A minibinder for an HD domain protein from Oscillospiraceae

The surface covered by the binder lay near the amino terminus of its target, an HD domain protein from Oscillospiraceae. It comprised an aromatic-rich helix, the loop that followed it and parts of the neighbouring helices. The binder was a 68-residue miniprotein with two helices. Every structure described here was computed, and every effect on binding reflects how a prediction model rated the interface, with nothing measured.

Target sequence: MDELTKAYFFAQKAHLGQVDKGGNDYFLHPLAVSGKVKEIPLKVIALLHDVIEDTIFTADDLKSVGFSERTILAVMALSRKGDESYDDYLLRLSTNQDAVIVKIADLEHNADLSRISAPTQKDFARTQKYRAKLCFLKKIQKSV

Starting binder sequence: RRRRRRRRRGMSEEEKLAEILEEADEMLDEQLEEYGEDKSPEEIEEKKAKLREQVLEFFKEVDELQNQ

In silico complex, binder last:
């Protein structure tokens, strides 16, 4: 089984039963982020990018399944640590170029108001926070 | 002519998707056993159909991008 197919079903299993704030299957999020990147290795990383942060699975579990070191390092970089500020998280992940590309796609997906059928003031405020973080990350990317 | 074996060198897009779906059905059945302990058979089948459609859509899109 190739790495993309393994990533798809691992992430689907890992997120099974999780829902987003709207009550939709959480797995739809990594699917959408994967759709925003073209290269197969980046799609693998996008599918897995919330697995360590949001599920019981660890980097060692990903290694046991046989994901590449490139994939595992990028997913670890994308996983915010419990005592890490968001700014420190973005600075840390900026040292992994695969993680930067996937995080930009993640933030672009999160910032897309057209996905919300009746956006509230909270939805607008949340979207502006995502856009600010996207701008910050793109500035860091250009400075490196 | 009727006994001509297909060569194994390449698979059509439909054959690739069919293999992925066969694997998906097995994996989804295993995943849904645990998920479905408190669900009706109708709820399980509806969930499987949704997940299966997601598999189809994803792998079709990947194949189309690689054939552009």
């Amino acid at each position: 089984m190739d790495e993309l197919t393994k990533a798809y079903f691992f992430a689907q299993k890992a997120h099974l039963g999780q829902v987003d704030k709207g009550g939709n299957d959480y797995f739809l999020h990594p699917l959408a982020v994967s759709g925003k990147v073209k290269e197969i290795p980046l799609k693998v990383i996008a599918l897995l990018h919330d697995v360590i942060e949001d599920t019981i699975f660890t980097a060692d579990d990903l290694k046991s399944v046989g994901f590449s070191e490139r994939t595992i390092l990028a997913v670890m970089a994308l996983s915010r640590k419990g005592d890490e500020s968001y700014d420190d998280y973005l600075l840390r992940l900026s040292t992994n170029q695969d993680a930067v590309i996937v995080k930009i796609a993640d933030l672009e997906h999160n910032a897309d108001l057209s996905r919300i059928s009746a956006p509230t003031q909270k939805d607008f405020a949340r979207t502006q926070k995502y856009r600010a973080k996207l701008c910050f990350l793109k500035k860091i990317q250009k400075s490196v | 002519r009727r006994r001509r074996r297909r060569r194994r060198r390449g698979m059509s897009e439909e054959e690739k998707l069919a293999e992925i779906l066969e694997e998906a059905d097995e994996m989804l059945d295993e995943q849904l056993e645990e998920y479905g302990e408190d669900k009706s058979p109708e709820e399980i089948e509806e969930k499987k159909a949704k997940l299966r459609e997601q598999v189809l859509e994803f792998f079709k899109e990947v194949d189309e991008l690689q054939n552009q």

At the start, the binder's first helix ran past target Phe9 and Lys13, while its second placed Phe58, Phe59 and Val62 against a patch including target Leu4, Tyr8 and Leu31. Each step made one or two swaps in the binder and was compared with the baseline, the best design up to that point.

Step 1 combined M27L and L28H in the first helix, where Met27 rested on target Met1 and Phe9 and Leu28 only grazed target Gln12. The variant was expected to be a much weaker binder. The model could not place it reliably, so no contacts were available to explain the loss or divide it between the swaps.

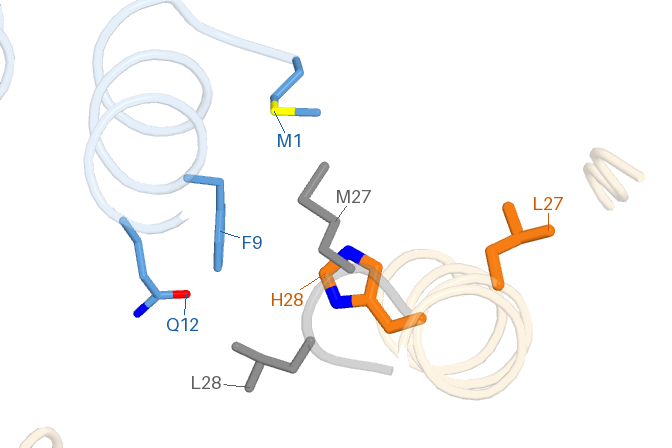
M27L and L28H near target Met1, Phe9 and Gln12, with old side chains in gray, new ones in orange and target residues in blue. In every panel, a dashed line is a polar contact in that particular model; the text counts only contacts that most of the models share.

Step 2 paired Q31R with L51I. Gln31 hydrogen-bonded to the backbone of target Phe9 and lay against Lys13, while Leu51, in the second helix, contacted target Gln12. This design fell far behind in the prediction, again without a trustworthy pose. Arginine might have been repelled by the target lysine, but the isoleucine could equally have been responsible.

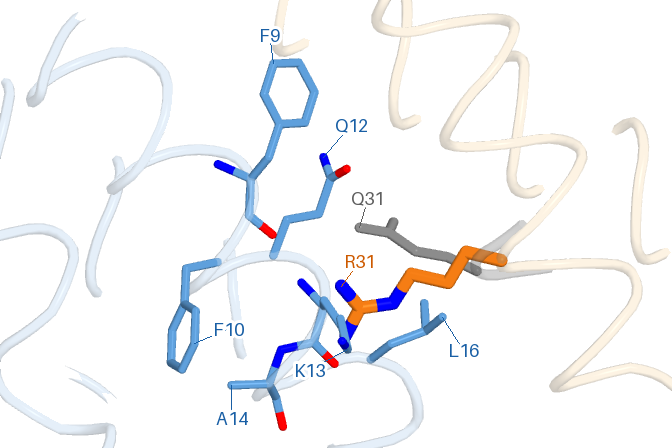
Q31R beside target Phe9, Gln12, Lys13 and Leu16.

In step 3, E23L replaced a first-helix glutamate that had no stable target contact, and Q31M replaced the glutamine bonded to target Phe9. The pair was superior by the score and became the baseline. Leu23 settled on target Met1 and Phe9, while binder Met27 left Met1. Met31 gave up the hydrogen bond and lay along target Gln12 and Lys13. Additional nonpolar burial probably helped, although neither swap was tested alone.

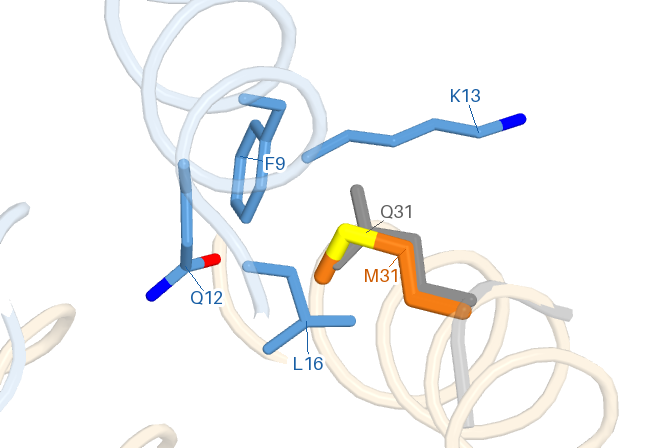
Q31M among target Phe9, Gln12, Lys13 and Leu16.

Step 4 introduced M31Y and V55A. Met31 touched target Gln12 and Lys13, and Val55, in the second helix, sat on target Tyr8 and Phe9 with a backbone hydrogen bond to Tyr8. The prediction put the variant ahead, and both swaps were carried forward. Tyr31 leaned on target Leu16, taking over from binder Tyr35, and hydrogen-bonded to its backbone. Ala55 kept the valine's contacts. Elsewhere, binder Glu34 formed a salt bridge with target Lys13, Gln54 bonded to target Tyr8, and Phe59 reached target Phe9. The smaller alanine may have let the helix seat more closely, but its contribution could not be separated from the tyrosine's.

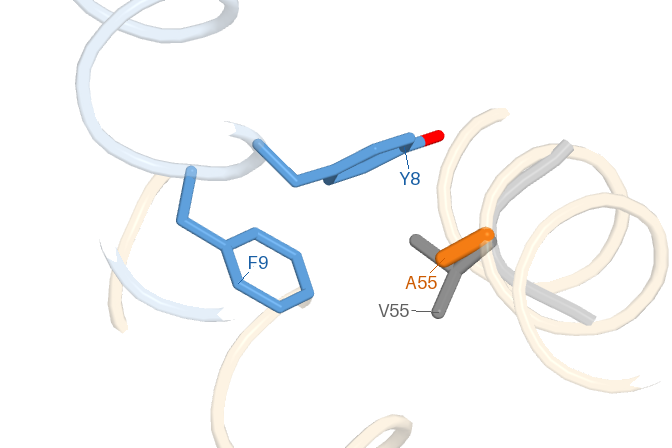
V55A against target Tyr8 and Phe9.

Step 5 tested L65E near the end of the second helix, where the leucine scarcely met target Lys43. The swap was predicted to be neutral and was not retained. Glu65 formed a salt bridge with Lys43, and binder Gln66 bonded to the backbone of target Lys38. Binder Gln54 moved its hydrogen bond from target Tyr8 to Gln12, and Ile20 lost touch with target Phe9. Peripheral ion pairs often barely repay the cost of shedding water, which may have applied here.

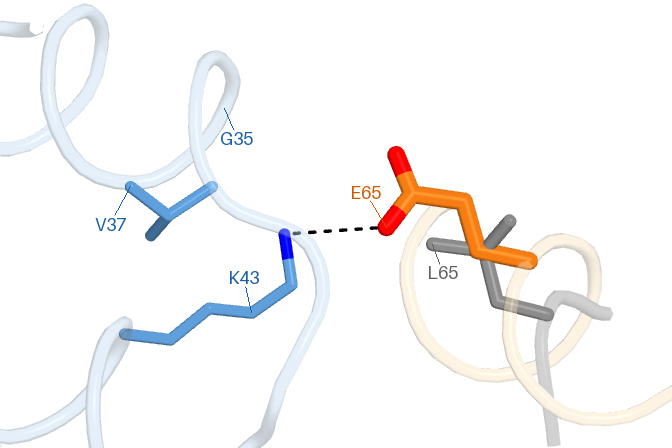
L65E near target Gly35, Val37 and Lys43.

Step 6 made R8Y in the binder's arginine-rich amino-terminal tail, at a position with no persistent target contact. The score was essentially unchanged. The tyrosine found no partner either, and the baseline stood.

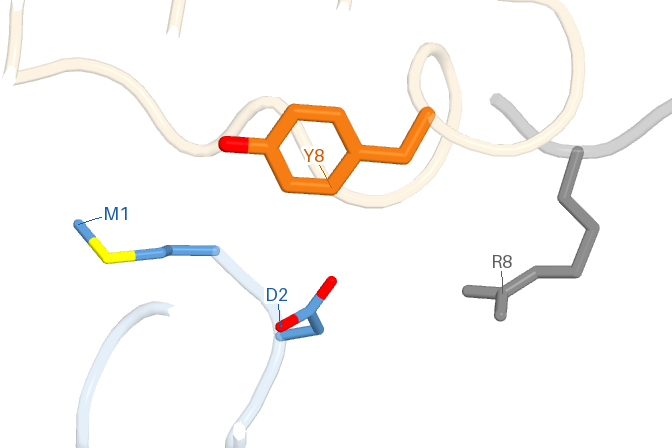
R8Y with target Met1 and Asp2.

Step 7 altered the end of the first helix with E34T and Y35A. Glu34 held the salt bridge to target Lys13, and Tyr35 lightly brushed target Ile56. The resulting design was expected to bind more weakly. Neither replacement kept a stable contact, so the lost charge pair, the lost aromatic bulk or both may have mattered.

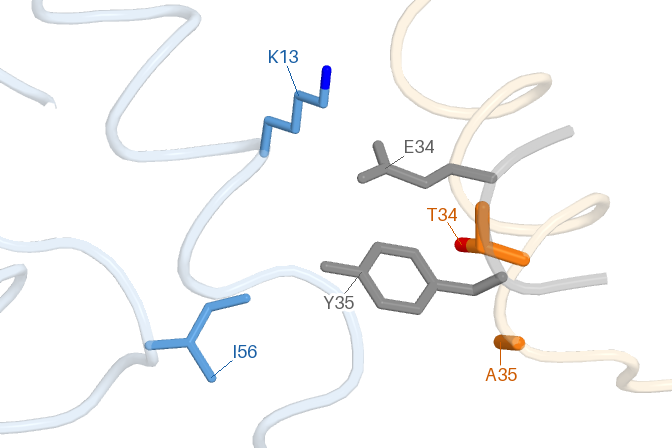
E34T and Y35A with target Lys13 and Ile56.

Step 8 combined E34D, which shortened the same partner of target Lys13, with F59H, which replaced a ring lying across target Leu4, Thr5, Tyr8 and Phe9. The variant was markedly inferior by the score and had no dependable pose. A polar histidine would plausibly suit this largely nonpolar patch poorly, though the aspartate may also have contributed.

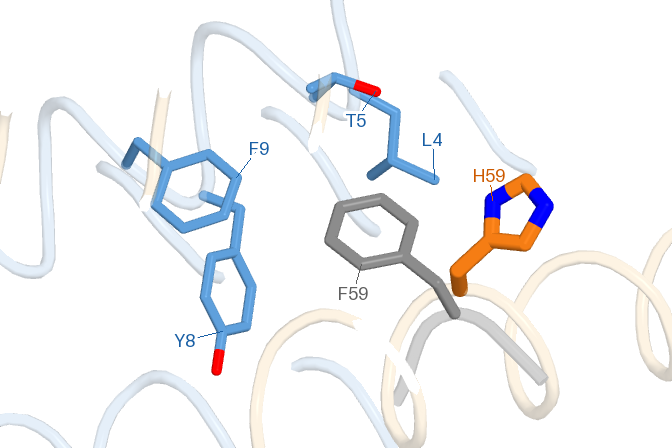
F59H beside target Leu4, Thr5, Tyr8 and Phe9.

In step 9, R5H in the tail accompanied K50R in the second helix, both at positions without a regular target partner. The design came out level with the baseline and was set aside. His5 remained free, while Arg50 formed a salt bridge with target Asp25 that was perhaps too exposed to add much.

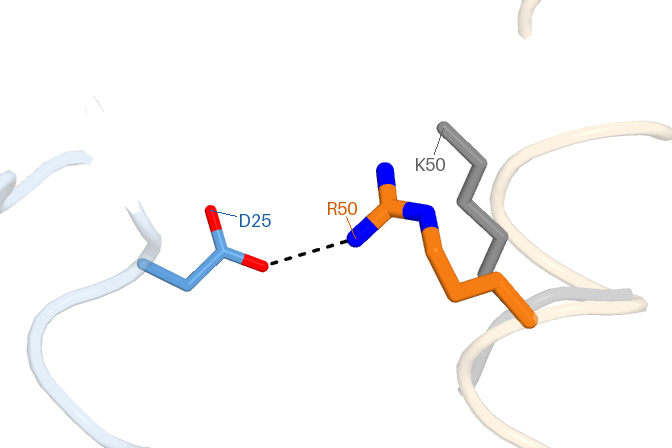
K50R near target Asp25.

Step 10 brought together L23Y and L28S. Leu23 covered target Met1 and Phe9, and Leu28 made glancing contact with target Leu16. Together the swaps were predicted to be deleterious. Tyr23 kept both partners, but Ser28 had none. Binder Tyr35 gained target Leu16 and Gly17, while binder Met27, Glu34 and Gln54 lost their links to target Gln12, Lys13 and Tyr8, respectively. The larger ring may have shifted the helix, or serine, a poor helix former, may have loosened it.

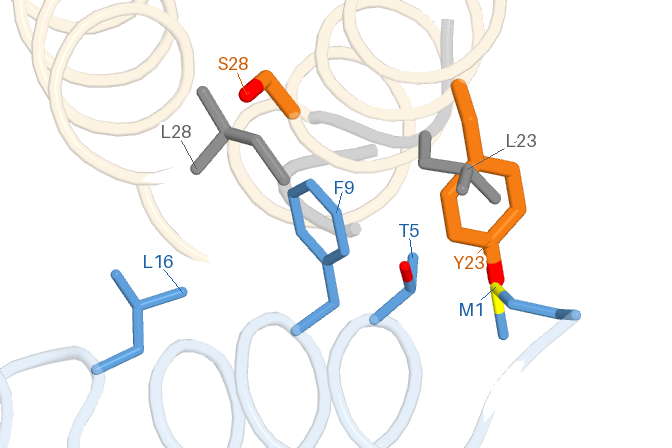
L23Y and L28S with target Met1, Thr5, Phe9 and Leu16.

Step 11 applied Q54D and F58L to the second helix. Gln54 hydrogen-bonded to target Tyr8 and touched Leu31, while Phe58 nestled among target Leu4, Tyr8 and Leu31. The variant came out far behind in the prediction. The binder adopted a different pose, with both new residues on target Met1 and Phe9 and Leu58 also on Phe10. This suggested that at least one of the original side chains helped fix the helix in place.

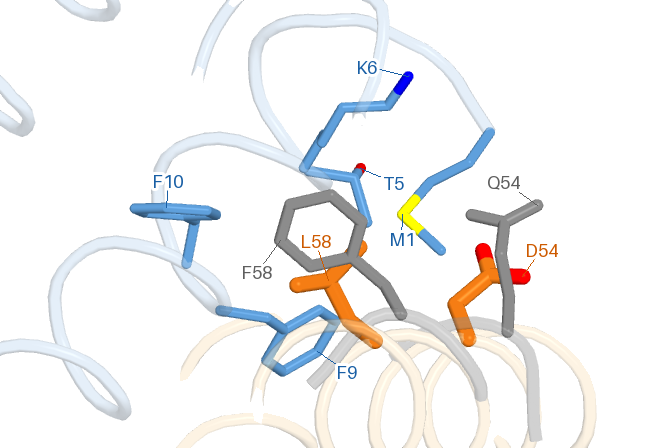
F58L and Q54D with target Met1, Phe9 and Phe10.

Step 12 made the single swap M27V, where the methionine spanned target Phe9, Gln12 and Lys13. A stronger binder was predicted, and it became the baseline. Val27 kept all three partners and added target Leu16. Binder Glu26 gained a salt bridge with target Lys13, and Glu30 exchanged its own bridge for packing against Lys13 and Leu16. Binder Ile20 and Ala24 left target Phe9. The compact valine probably allowed this stretch of helix to settle toward target Lys13 and Leu16.

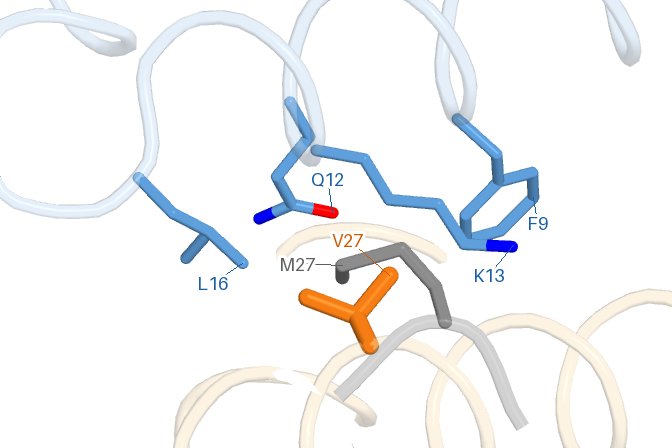
M27V among target Phe9, Gln12, Lys13 and Leu16.

Step 13 tried R5H and L65E on this baseline, in which Arg5 was unengaged and Leu65 skimmed target Lys43. The prediction did not separate the two designs. Glu65 again paired with Lys43 and binder Gln66 with the backbone of target Lys38, to no evident benefit.

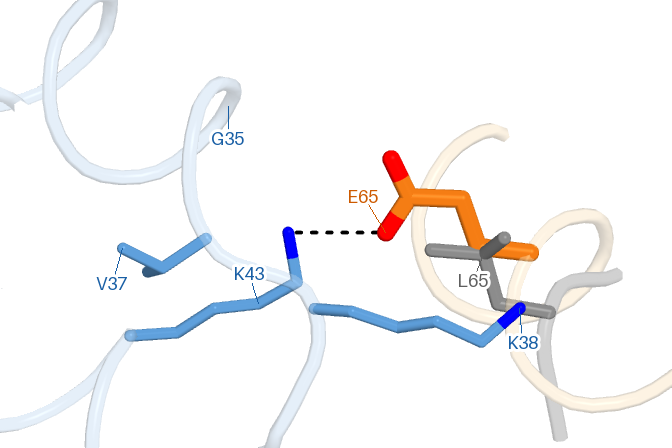
L65E near target Lys38 and Lys43.

Step 14 joined R8Y in the tail to K48R in the second helix, where neither original residue held on to the target. The combination was predicted to be neutral, and the replacements likewise stayed out of the interface.

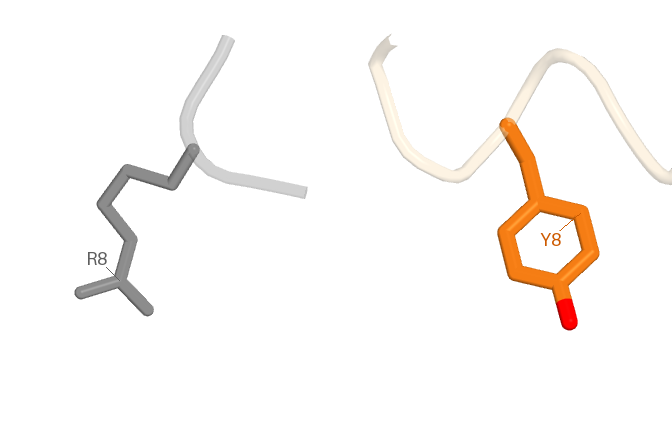
R8Y, with no target residue close enough to be drawn.

In step 15, L65E alone replaced the leucine at the fringe of target Lys43. Expected binding stayed about the same. The salt bridge and the Gln66 hydrogen bond returned, and binder Phe58 reached target Leu47, showing again that added contacts need not improve a prediction.

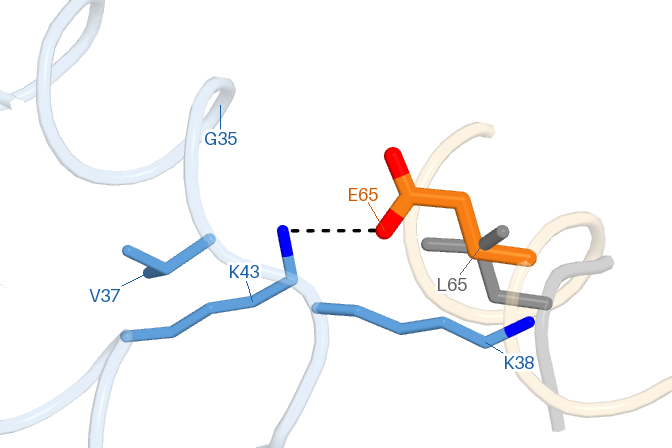
L65E with target Gly35, Val37, Lys38 and Lys43.

Step 16 made S12T in the loop before the first helix, where the serine had no lasting target contact. The variant was equivalent by the score, presumably because threonine also remained clear of the target.

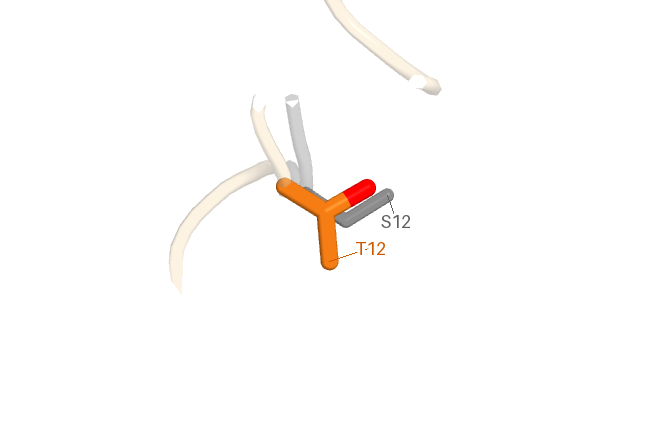
S12T, with no target residue within drawing range.

Step 17 examined R5H by itself, at a tail arginine that had no partner on the target. It came out neither ahead nor behind in the prediction, and the histidine was just as unattached.

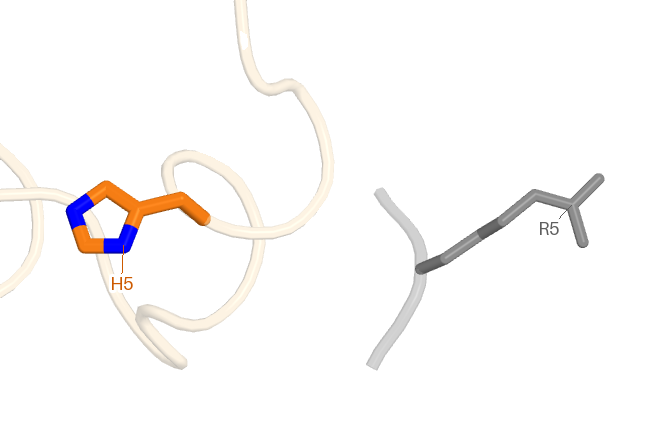
R5H, with no target residue near enough to show.

Step 18 removed two uninvolved tail arginines through R5H and R7I. No appreciable change in binding was predicted. Neither new residue engaged the target, suggesting that these charges contributed little to the modelled interface.

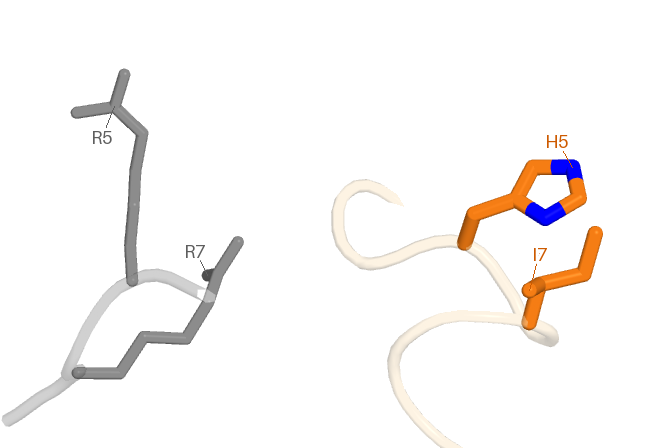
R5H and R7I, with no target residue close enough to appear.

Step 19 combined V27W and V62Y. Val27 contacted target Phe9, Gln12, Lys13 and Leu16, and Val62, in the second helix, met target Leu4 and Lys43. The variant was inferior by the score. Trp27 bonded to the backbone of Gln12 and kept Leu16 but lost Phe9 and Lys13, while Tyr62 lay on target Asp2, Leu4 and Ile40. Binder Glu26 and Glu30 both released target Lys13, and Gln54 switched its hydrogen bond from target Gln12 to Tyr8. One or both large rings probably disturbed the close fit allowed by the valines.

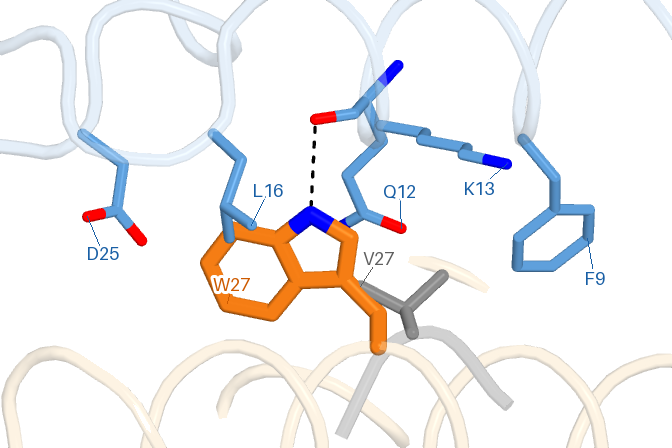
V27W near target Phe9, Gln12, Lys13 and Leu16.

The best design overall was therefore that of step 12, which differed from the start by E23L, M27V, Q31Y and V55A. It was far superior to the starting design by the score, and its interface was predicted with confidence.

Final binder sequence: RRRRRRRRRGMSEEEKLAEILELADEVLDEYLEEYGEDKSPEEIEEKKAKLREQALEFFKEVDELQNQ

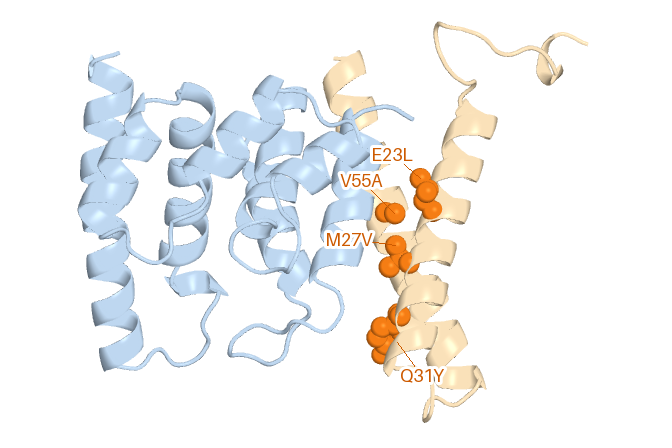
The final complex, with the target in pale blue, the binder in pale orange and side chains that differ from the start as orange spheres.

Taken together, the predictions favored close, mostly nonpolar packing around target Tyr8 and Phe9. On the binder's second helix, this meant phenylalanines at 58 and 59 over target Leu4 and Tyr8, small side chains at 55 and 62, and glutamine at 54 to hydrogen-bond with target Gln12 or Tyr8. On the first helix, it meant leucine at 23 over target Met1 and Phe9, a compact valine at 27, tyrosine at 31 against target Leu16, and glutamates within reach of target Lys13. Of the four retained swaps, only M27V was shown to improve the prediction on its own.

With the caveat that every unfavorable variant carried two swaps, the predictions argued against large rings at binder positions 23, 27 and 62, arginine at 31, histidine at 59, polar replacements for Leu28, and shortening Glu34, Tyr35, Gln54 or Phe58. They were indifferent to the tail changes tried and to extra salt bridges with target Asp25 or Lys43, favoring instead a snug fit along the target's first helix and the loop beyond it.